# Side-chain variants of a minibinder against a bacterial plasmid stabilization protein

## The target surface

The binder covers a surface of a bacterial plasmid stabilization system protein where strands lie beside helices, mixing nonpolar side chains with polar and charged ones. All effects on binding described here come from predicted structures, and neither the structures nor the effects have been measured.

Target sequence: MSCGSHNHIQENRRNLWISSKYSEQAVKDLHGFNSVDRQLIVKKIHYLRDNFNSLKQTRKVTELKGSRFSGQYRFIVARKIRVLFRVDGDVLTLLVLRVGLRKSIYT

Starting binder, 83 residues: ELLSEKEVYFILQFYDRLLELMENPNADLEDIREHIEKGLKKFLKKGLKKDFIEVLSVTAKNTKNEKIRKILLEFIEKAKKAQ

Co-folded model of the target and the binder:
Amino acid sequence: MSCGSHNHIQENRRNLWISSKYSEQAVKDLHGFNSVDRQLIVKKIHYLRDNFNSLKQTRKVTELKGSRFSGQYRFIVARKIRVLFRVDGDVLTLLVLRVGLRKSIYT
Amino acid sequence: ELLSEKEVYFILQFYDRLLELMENPNADLEDIREHIEKGLKKFLKKGLKKDFIEVLSVTAKNTKNEKIRKILLEFIEKAKKAQ
């Protein structure tokens, strides 16, 4: 009978609906890794996509400083492997910008 | 400019299979050529010509096998001439 009130349309916080996309440079970066590391990196990017808000509360995701990196984040995949990305909240898209080693990704 | 997850998956699967064939002592040059030739058609159909060229270019740079490098370079040129 009662059509439930929709005033409390609850966003499902367990299911953040973010897609991911990759820059051409990020795909080129991935080609520089061996197959095992590429599979790990992509798996971790999917984990980042699905857990971005939670990961922001950890040291694994950090917003980068400086005008050159404005709006960009760093995700730690492994001891030496980083992913640079940004999030377009208007279209719910995580954009992977770069994938690389800690010592060289910022150059 | 941007690549979807589906496009990236497709590109990486192609690349991983190519490397697998190149590392397999029982795979011959015809197996490798066929994979690359089928890949060219699929990449062109998907509008991913530039990504095909990039995969083959990285592969050609990294291989020590001159017969394989020759095939890779052949298909890079075929891709550059294709629409």
């Amino acid at each position: 009978m009662s059509c439930g009130s929709h005033n409390h349309i609850q966003e499902n916080r367990r299911n953040l609906w973010i897609s991911s996309k990759y820059s051409e440079q990020a795909v080129k970066d991935l080609h520089g890794f061996n197959s095992v590391d590429r599979q790990l990196i992509v798996k971790k990017i999917h984990y980042l996509r699905d857990n971005f808000n939670s990961l922001k509360q950890t040291r694994k995701v950090t917003e980068l400083k400086g005008s050159r990196f404005s709006g960009q984040y760093r995700f730690i995949v492994a001891r030496k492997i980083r992913v640079l990305f940004r999030v377009d909240g208007d279209v719910l898209t995580l954009l992977v910008l770069r994938v690389g080693l800690r010592k060289s990704i910022y150059t | 400019e941007l690549l979807s997850e589906k496009e990236v998956y497709f590109i990486l699967q192609f690349y991983d299979r190519l490397l697998e064939l190149m590392e397999n002592p029982n795979a011959d040059l015809e197996d490798i050529r066929e994979h690359i030739e089928k890949g060219l058609k699929k990449f062109l159909k998907k509008g991913l010509k530039k990504d095909f060229i990039e995969v083959l270019s990285v592969t050609a740079k990294n291989t020590k096998n001159e017969k394989i490098r020759k095939i890779l370079l052949e298909f890079i040129e075929k891709a550059k001439k294709a629409q």

In the starting complex, the binder's N-terminal loop runs along the target strand containing Ser20, Lys21 and Tyr22, with a backbone hydrogen bond between binder Leu3 and target Tyr22. Binder helix 1 continues toward target His31, Ser35 and Arg38, while helix 3 faces target Glu24 and Lys28. Each round makes one mutation in the current lead, the best binder so far, and is judged against it.

## The strand contacts

Round 1 tests L2Q, with a large predicted loss. Binder Leu2, in the N-terminal loop, rests against target Lys21 and Leu95, whereas the glutamine variant cannot be placed reliably on the target. A polar amide is probably a poor partner for leucine and the hydrocarbon stem of lysine.

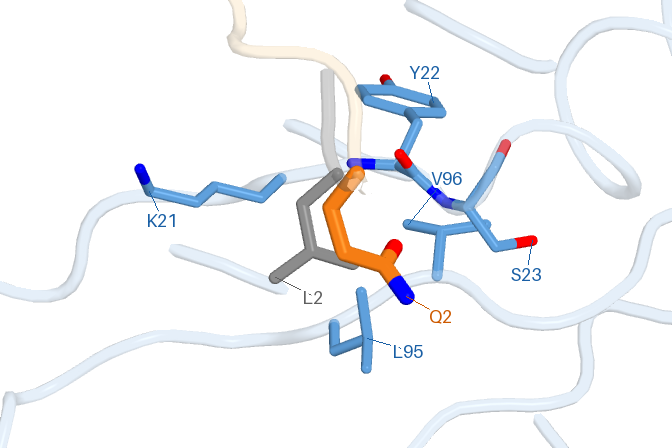
L2Q overlaid on the earlier pose, with the old side chain gray, the new one orange and target residues, including Lys21 and Leu95, blue. In every panel, a dashed line is a polar contact in that particular model; some don't hold up in repeat predictions, and the text doesn't count them.

In round 2, E5Y gives a large predicted loss. From helix 1, binder Glu5 hydrogen bonds to both the backbone and side chain of target Ser20 and forms a salt bridge with target Arg49. Tyrosine lacks the carboxylate behind this network, and no dependable binding mode emerges.

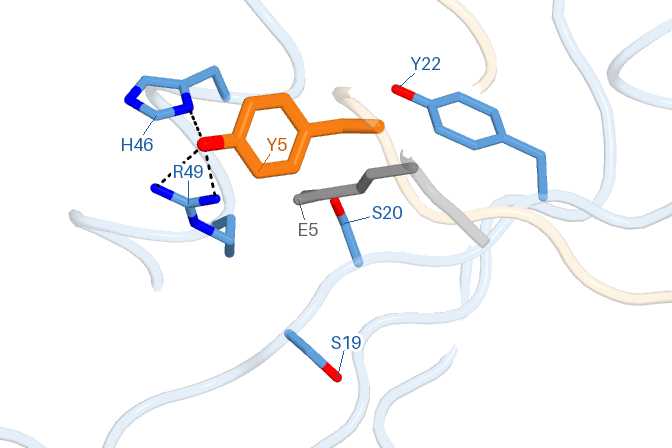
E5Y beside target Ser20, Tyr22, His46 and Arg49.

E5I, in round 3, also produces a large predicted loss. The binder's placement is again uncertain, plausibly because an isoleucine side chain offers neither hydrogen bonds to target Ser20 nor a countercharge to Arg49.

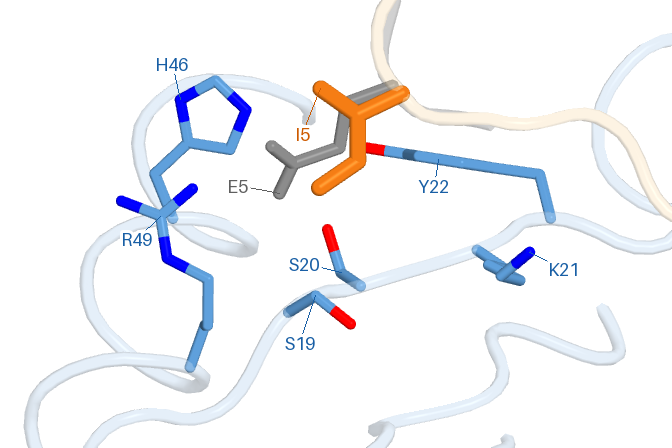
E5I overlaid on the earlier pose, near target Ser20 and Arg49.

## Along helix 1

Round 4 introduces Y15E and yields a predicted gain. Binder Tyr15 lies against target His31 and Arg38 and hydrogen bonds to the His31 backbone. Glutamate keeps both neighbors, bonds to the His31 side chain instead and adds a salt bridge to Arg38. The improved charge match is the likely cause, and Y15E is carried forward.

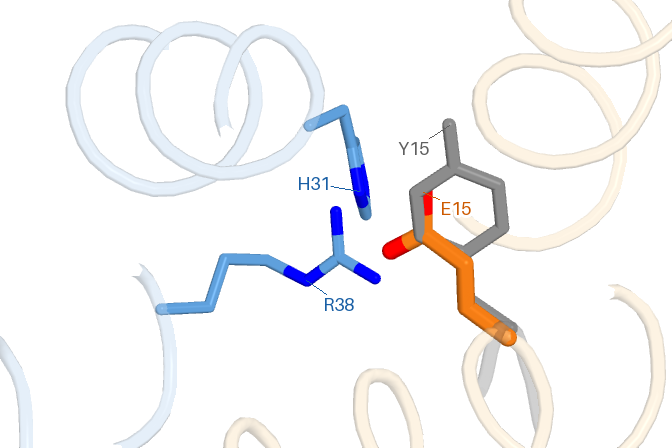
Y15E with target His31 and Arg38.

A predicted loss follows E5T in round 5. The binder adopts a different pose, in which Thr5 only grazes target Lys28 and the links to target Ser20 and Arg49 are gone. A short, neutral hydroxyl side chain appears unable to stand in for glutamate.

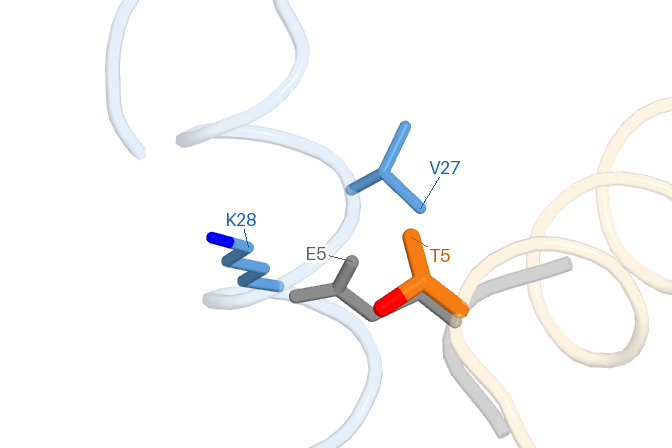
E5T near target Val27 and Lys28, with the old binder overlaid on the new pose.

V8M brings a large predicted loss in round 6. Binder Val8 sits against the ring of target Tyr22, but with methionine the complex has no reliable arrangement. Since both residues are nonpolar, the longer chain may simply not fit.

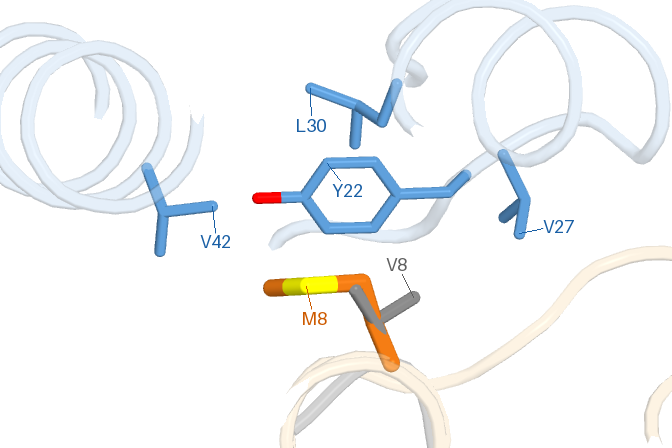
V8M among target Tyr22, Val27, Leu30 and Val42.

## Where the target strand meets its helix

For D51Q, round 7 returns a predicted gain. Binder Asp51, in helix 3, makes marginal contact with target Val27, and glutamine makes equally marginal contact with target Glu24. Elsewhere, binder Ile11 meets target Val27 while binder Leu3 leaves Glu24. Removing a negative charge near Glu24 may help, although such faint contacts do not settle the cause. D51Q joins the current lead.

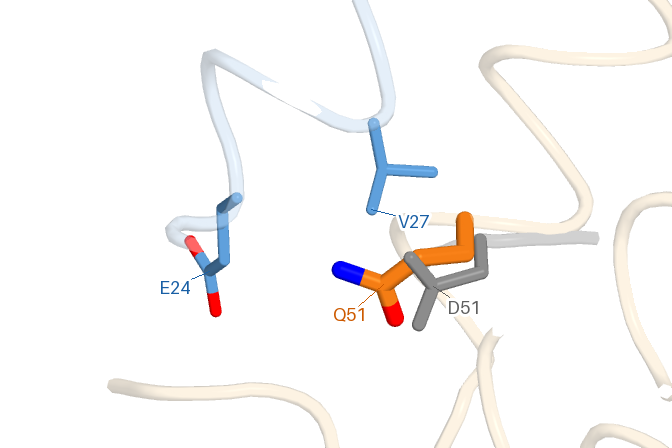
D51Q beside target Glu24 and Val27.

Round 8 tries L2K, and the result is a large predicted loss. The pose changes, and binder Lys2 finds no lasting partner to replace target Lys21 and Leu95. Together with L2Q, this suggests a need for nonpolar packing here; repulsion from target Lys21 may add to the cost.

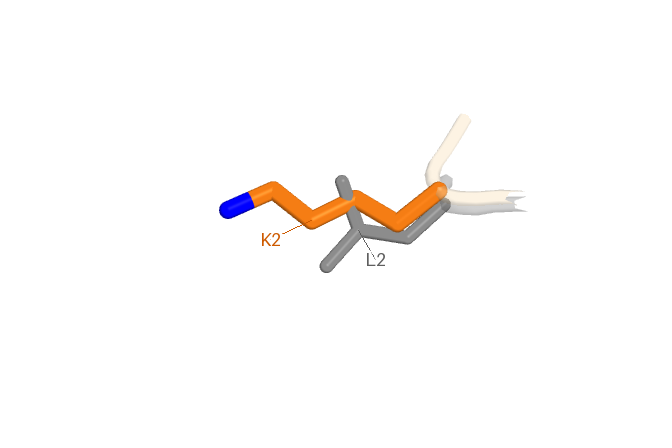
L2K, with the old binder overlaid on the new pose.

With V8I, round 9 shows a predicted loss. Isoleucine retains target Tyr22 and reaches Val27, and binder Glu1, Leu3 and Lys50 gain contacts with target Glu24. However, binder Ile11 loses its contact with Val27. The extra methyl group may disturb neighboring packing, so added contacts need not mean a better fit.

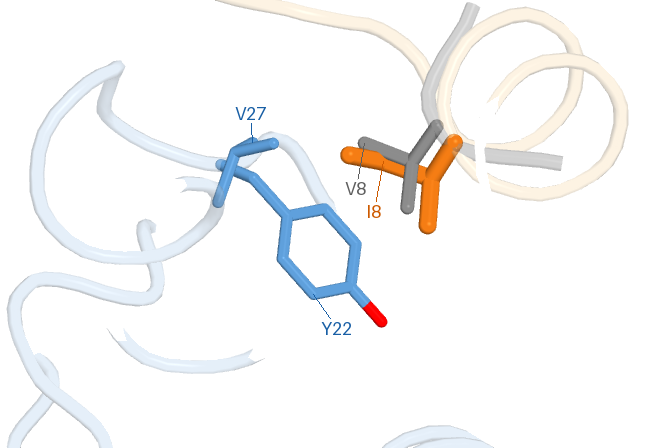
V8I with target Tyr22 and Val27.

E54K in round 10 leads to a large predicted loss. Binder Glu54, in helix 3, only brushes target Lys28 and His31, but lysine puts a positive charge close to Lys28, and binder Ile11 separates from target Val27. Repulsion is the likely explanation, despite the lightness of the original contact.

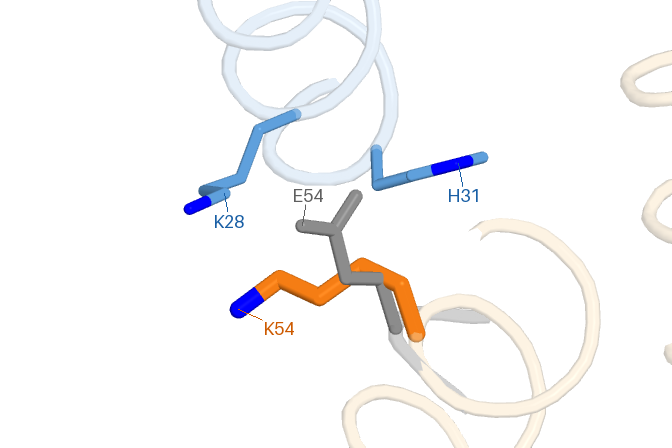
E54K near target Lys28 and His31.

## Around the target's Ser20–Glu24 segment

Round 11 applies E5Y to the current lead, which now carries Y15E/D51Q, and gives a large predicted loss. Here tyrosine settles against target Val42 and His46. Binder Leu12 also meets target Leu30, and binder Glu1 and Lys50 engage target Glu24. These additions apparently cannot make up for the missing bonds to target Ser20 and Arg49.

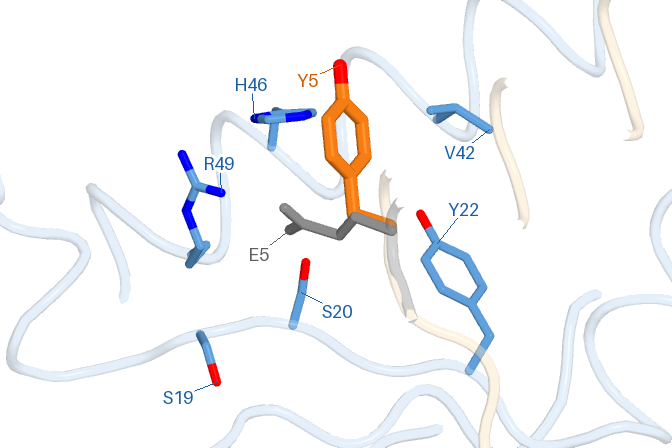
E5Y among target Ser20, Val42, His46 and Arg49.

E5H, in round 12, incurs a large predicted loss. Histidine trades target Ser20 and Arg49 for packing and a hydrogen bond with Tyr22. Binder Leu3 and Asp16 pick up target Glu24 and Gln39, respectively, while binder Ile11 loses Val27. As with the other replacements, the absent carboxylate seems decisive.

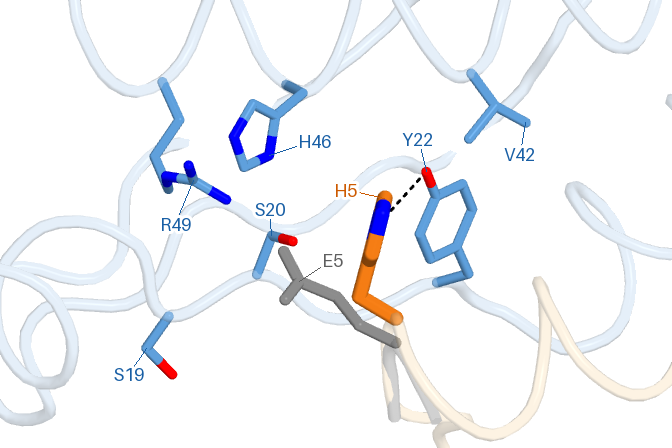
E5H with target Ser20, Tyr22 and Arg49.

In round 13, E1S delivers a predicted gain. At the binder's N terminus, Glu1 lies against target Glu24, bringing two negative charges together. Serine hydrogen bonds to that residue instead, probably turning a repulsive contact into a favorable one. E1S is retained.

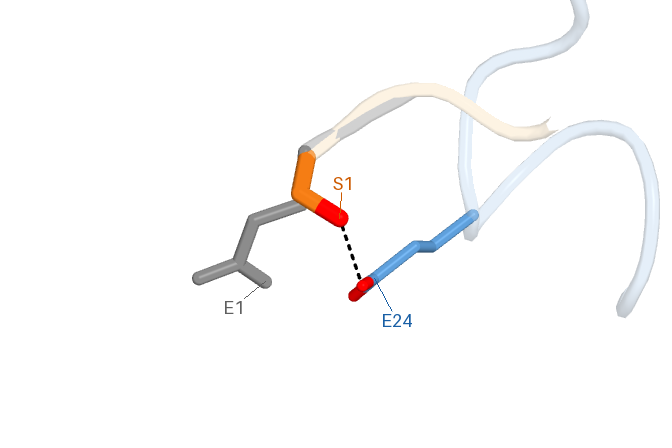
E1S beside target Glu24.

## Nonpolar contacts and the periphery

V55E causes a large predicted loss in round 14. Binder Val55, in helix 3, rests on target His31; glutamate does too, and binder Lys50 gains packing against target Glu24. The contacts alone do not explain the loss, but partly burying a charge in place of valine may be costly.

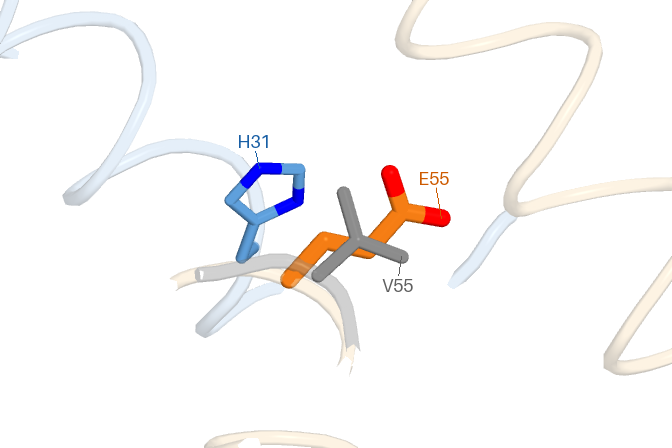
V55E with target His31.

Round 15 makes the mutation V8A, for a predicted loss. Alanine still touches target Tyr22, and binder Leu12 reaches target Leu30. However, binder Ser1 loses its hydrogen bond to target Glu24, and binder Glu5 loses its bond to the target Ser20 backbone. With both smaller and larger residues faring worse, valine seems to set the right spacing.

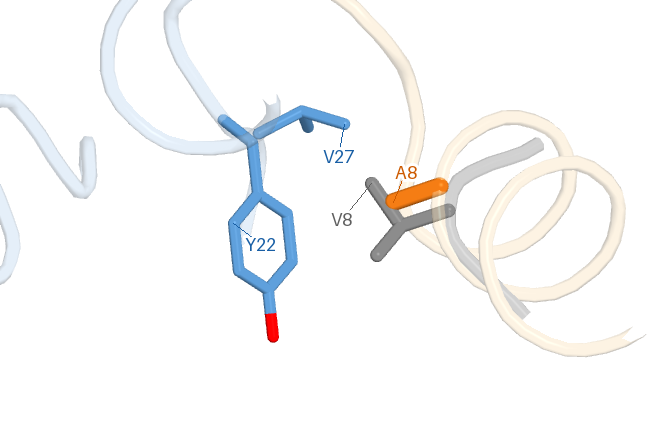
V8A near target Tyr22 and Val27.

D28T gives a predicted gain in round 16. This binder loop position has no persistent contact with the target as either aspartate or threonine, so the interface offers no explanation. The mutation enters the current lead.

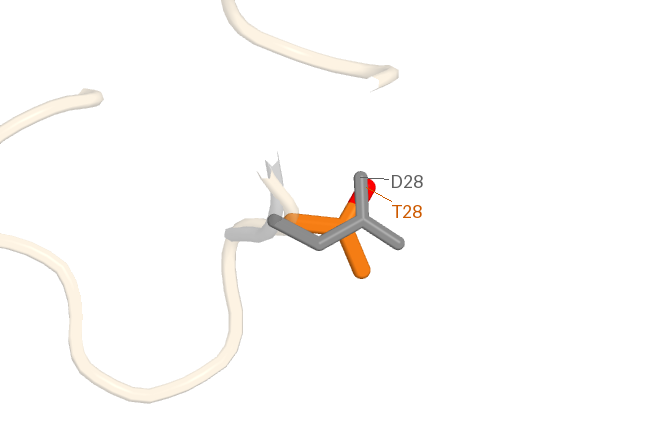
Close-up of D28T in the binder.

In round 17, L12N leaves predicted binding about the same. Binder Leu12, in helix 1, skims target Leu30, His31, Arg38 and Val42, whereas asparagine leans on Arg38. Binder Asp16 gains a hydrogen bond to target Gln39, and binder Ile11 loses target Val27. These changes may offset each other, and the current lead keeps leucine.

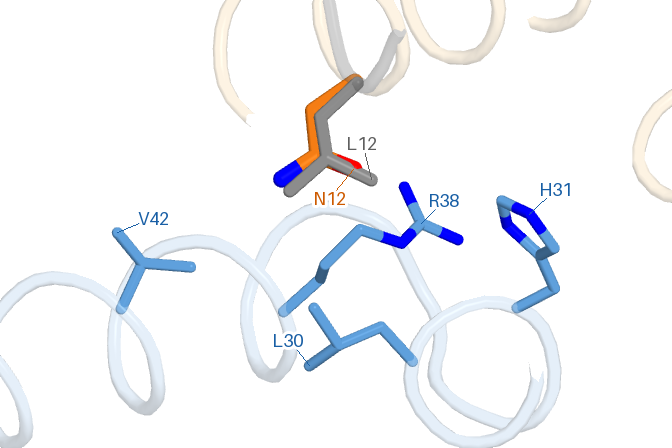
L12N among target Leu30, His31, Arg38 and Val42.

Round 18 tests L19F, with essentially no predicted change. At this helix 1 position, leucine and phenylalanine both make only glancing contact with target Arg38, so the ring appears to add little. The mutation is not kept.

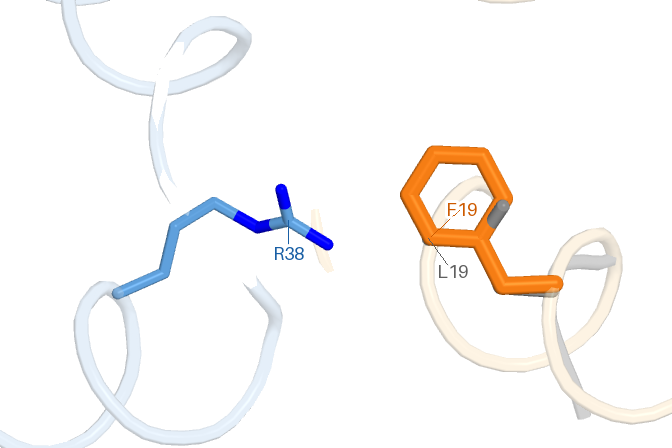
L19F beside target Arg38.

## The whole interface

The best design carries E1S/Y15E/D28T/D51Q. It shows a large predicted gain over the starting binder, and its interface is modelled with confidence.

Best binder sequence: SLLSEKEVYFILQFEDRLLELMENPNATLEDIREHIEKGLKKFLKKGLKKQFIEVLSVTAKNTKNEKIRKILLEFIEKAKKAQ

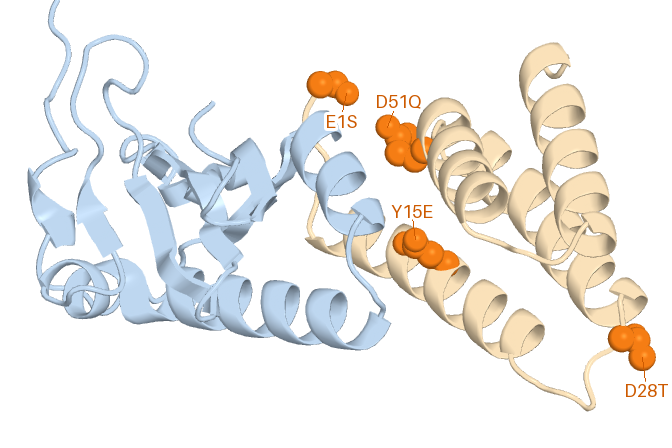
The whole final complex, with the target pale blue, the binder pale orange and side chains that differ from the start as orange spheres.

Along the target strand, the predictions favor a nonpolar leucine at binder position 2 against target Lys21 and Leu95, glutamate at position 5 to join target Ser20 and Arg49, and valine at position 8 against target Tyr22. Binder Leu3 pairs with the Tyr22 backbone, although its side chain is not varied here.

On the target's helical surface, they favor complementary charge: glutamate at binder position 15, alongside Asp16, facing target Arg38, and glutamate over lysine at position 54 near target Lys28. Near target Glu24, neutral polar residues at binder positions 1 and 51 are preferred to acids, while binder Lys50 supplies a salt bridge. Nonpolar packing completes the modelled interface, with binder Ile11 on target Val27 and binder Val55 and Val58 on target His31.

Binder positions 12 and 19 tolerate the replacements tried. The predictions argue against a polar or charged residue at position 2, losing the carboxylate at 5, changing the size of 8, placing a positive charge at 54 or putting an acid at 55.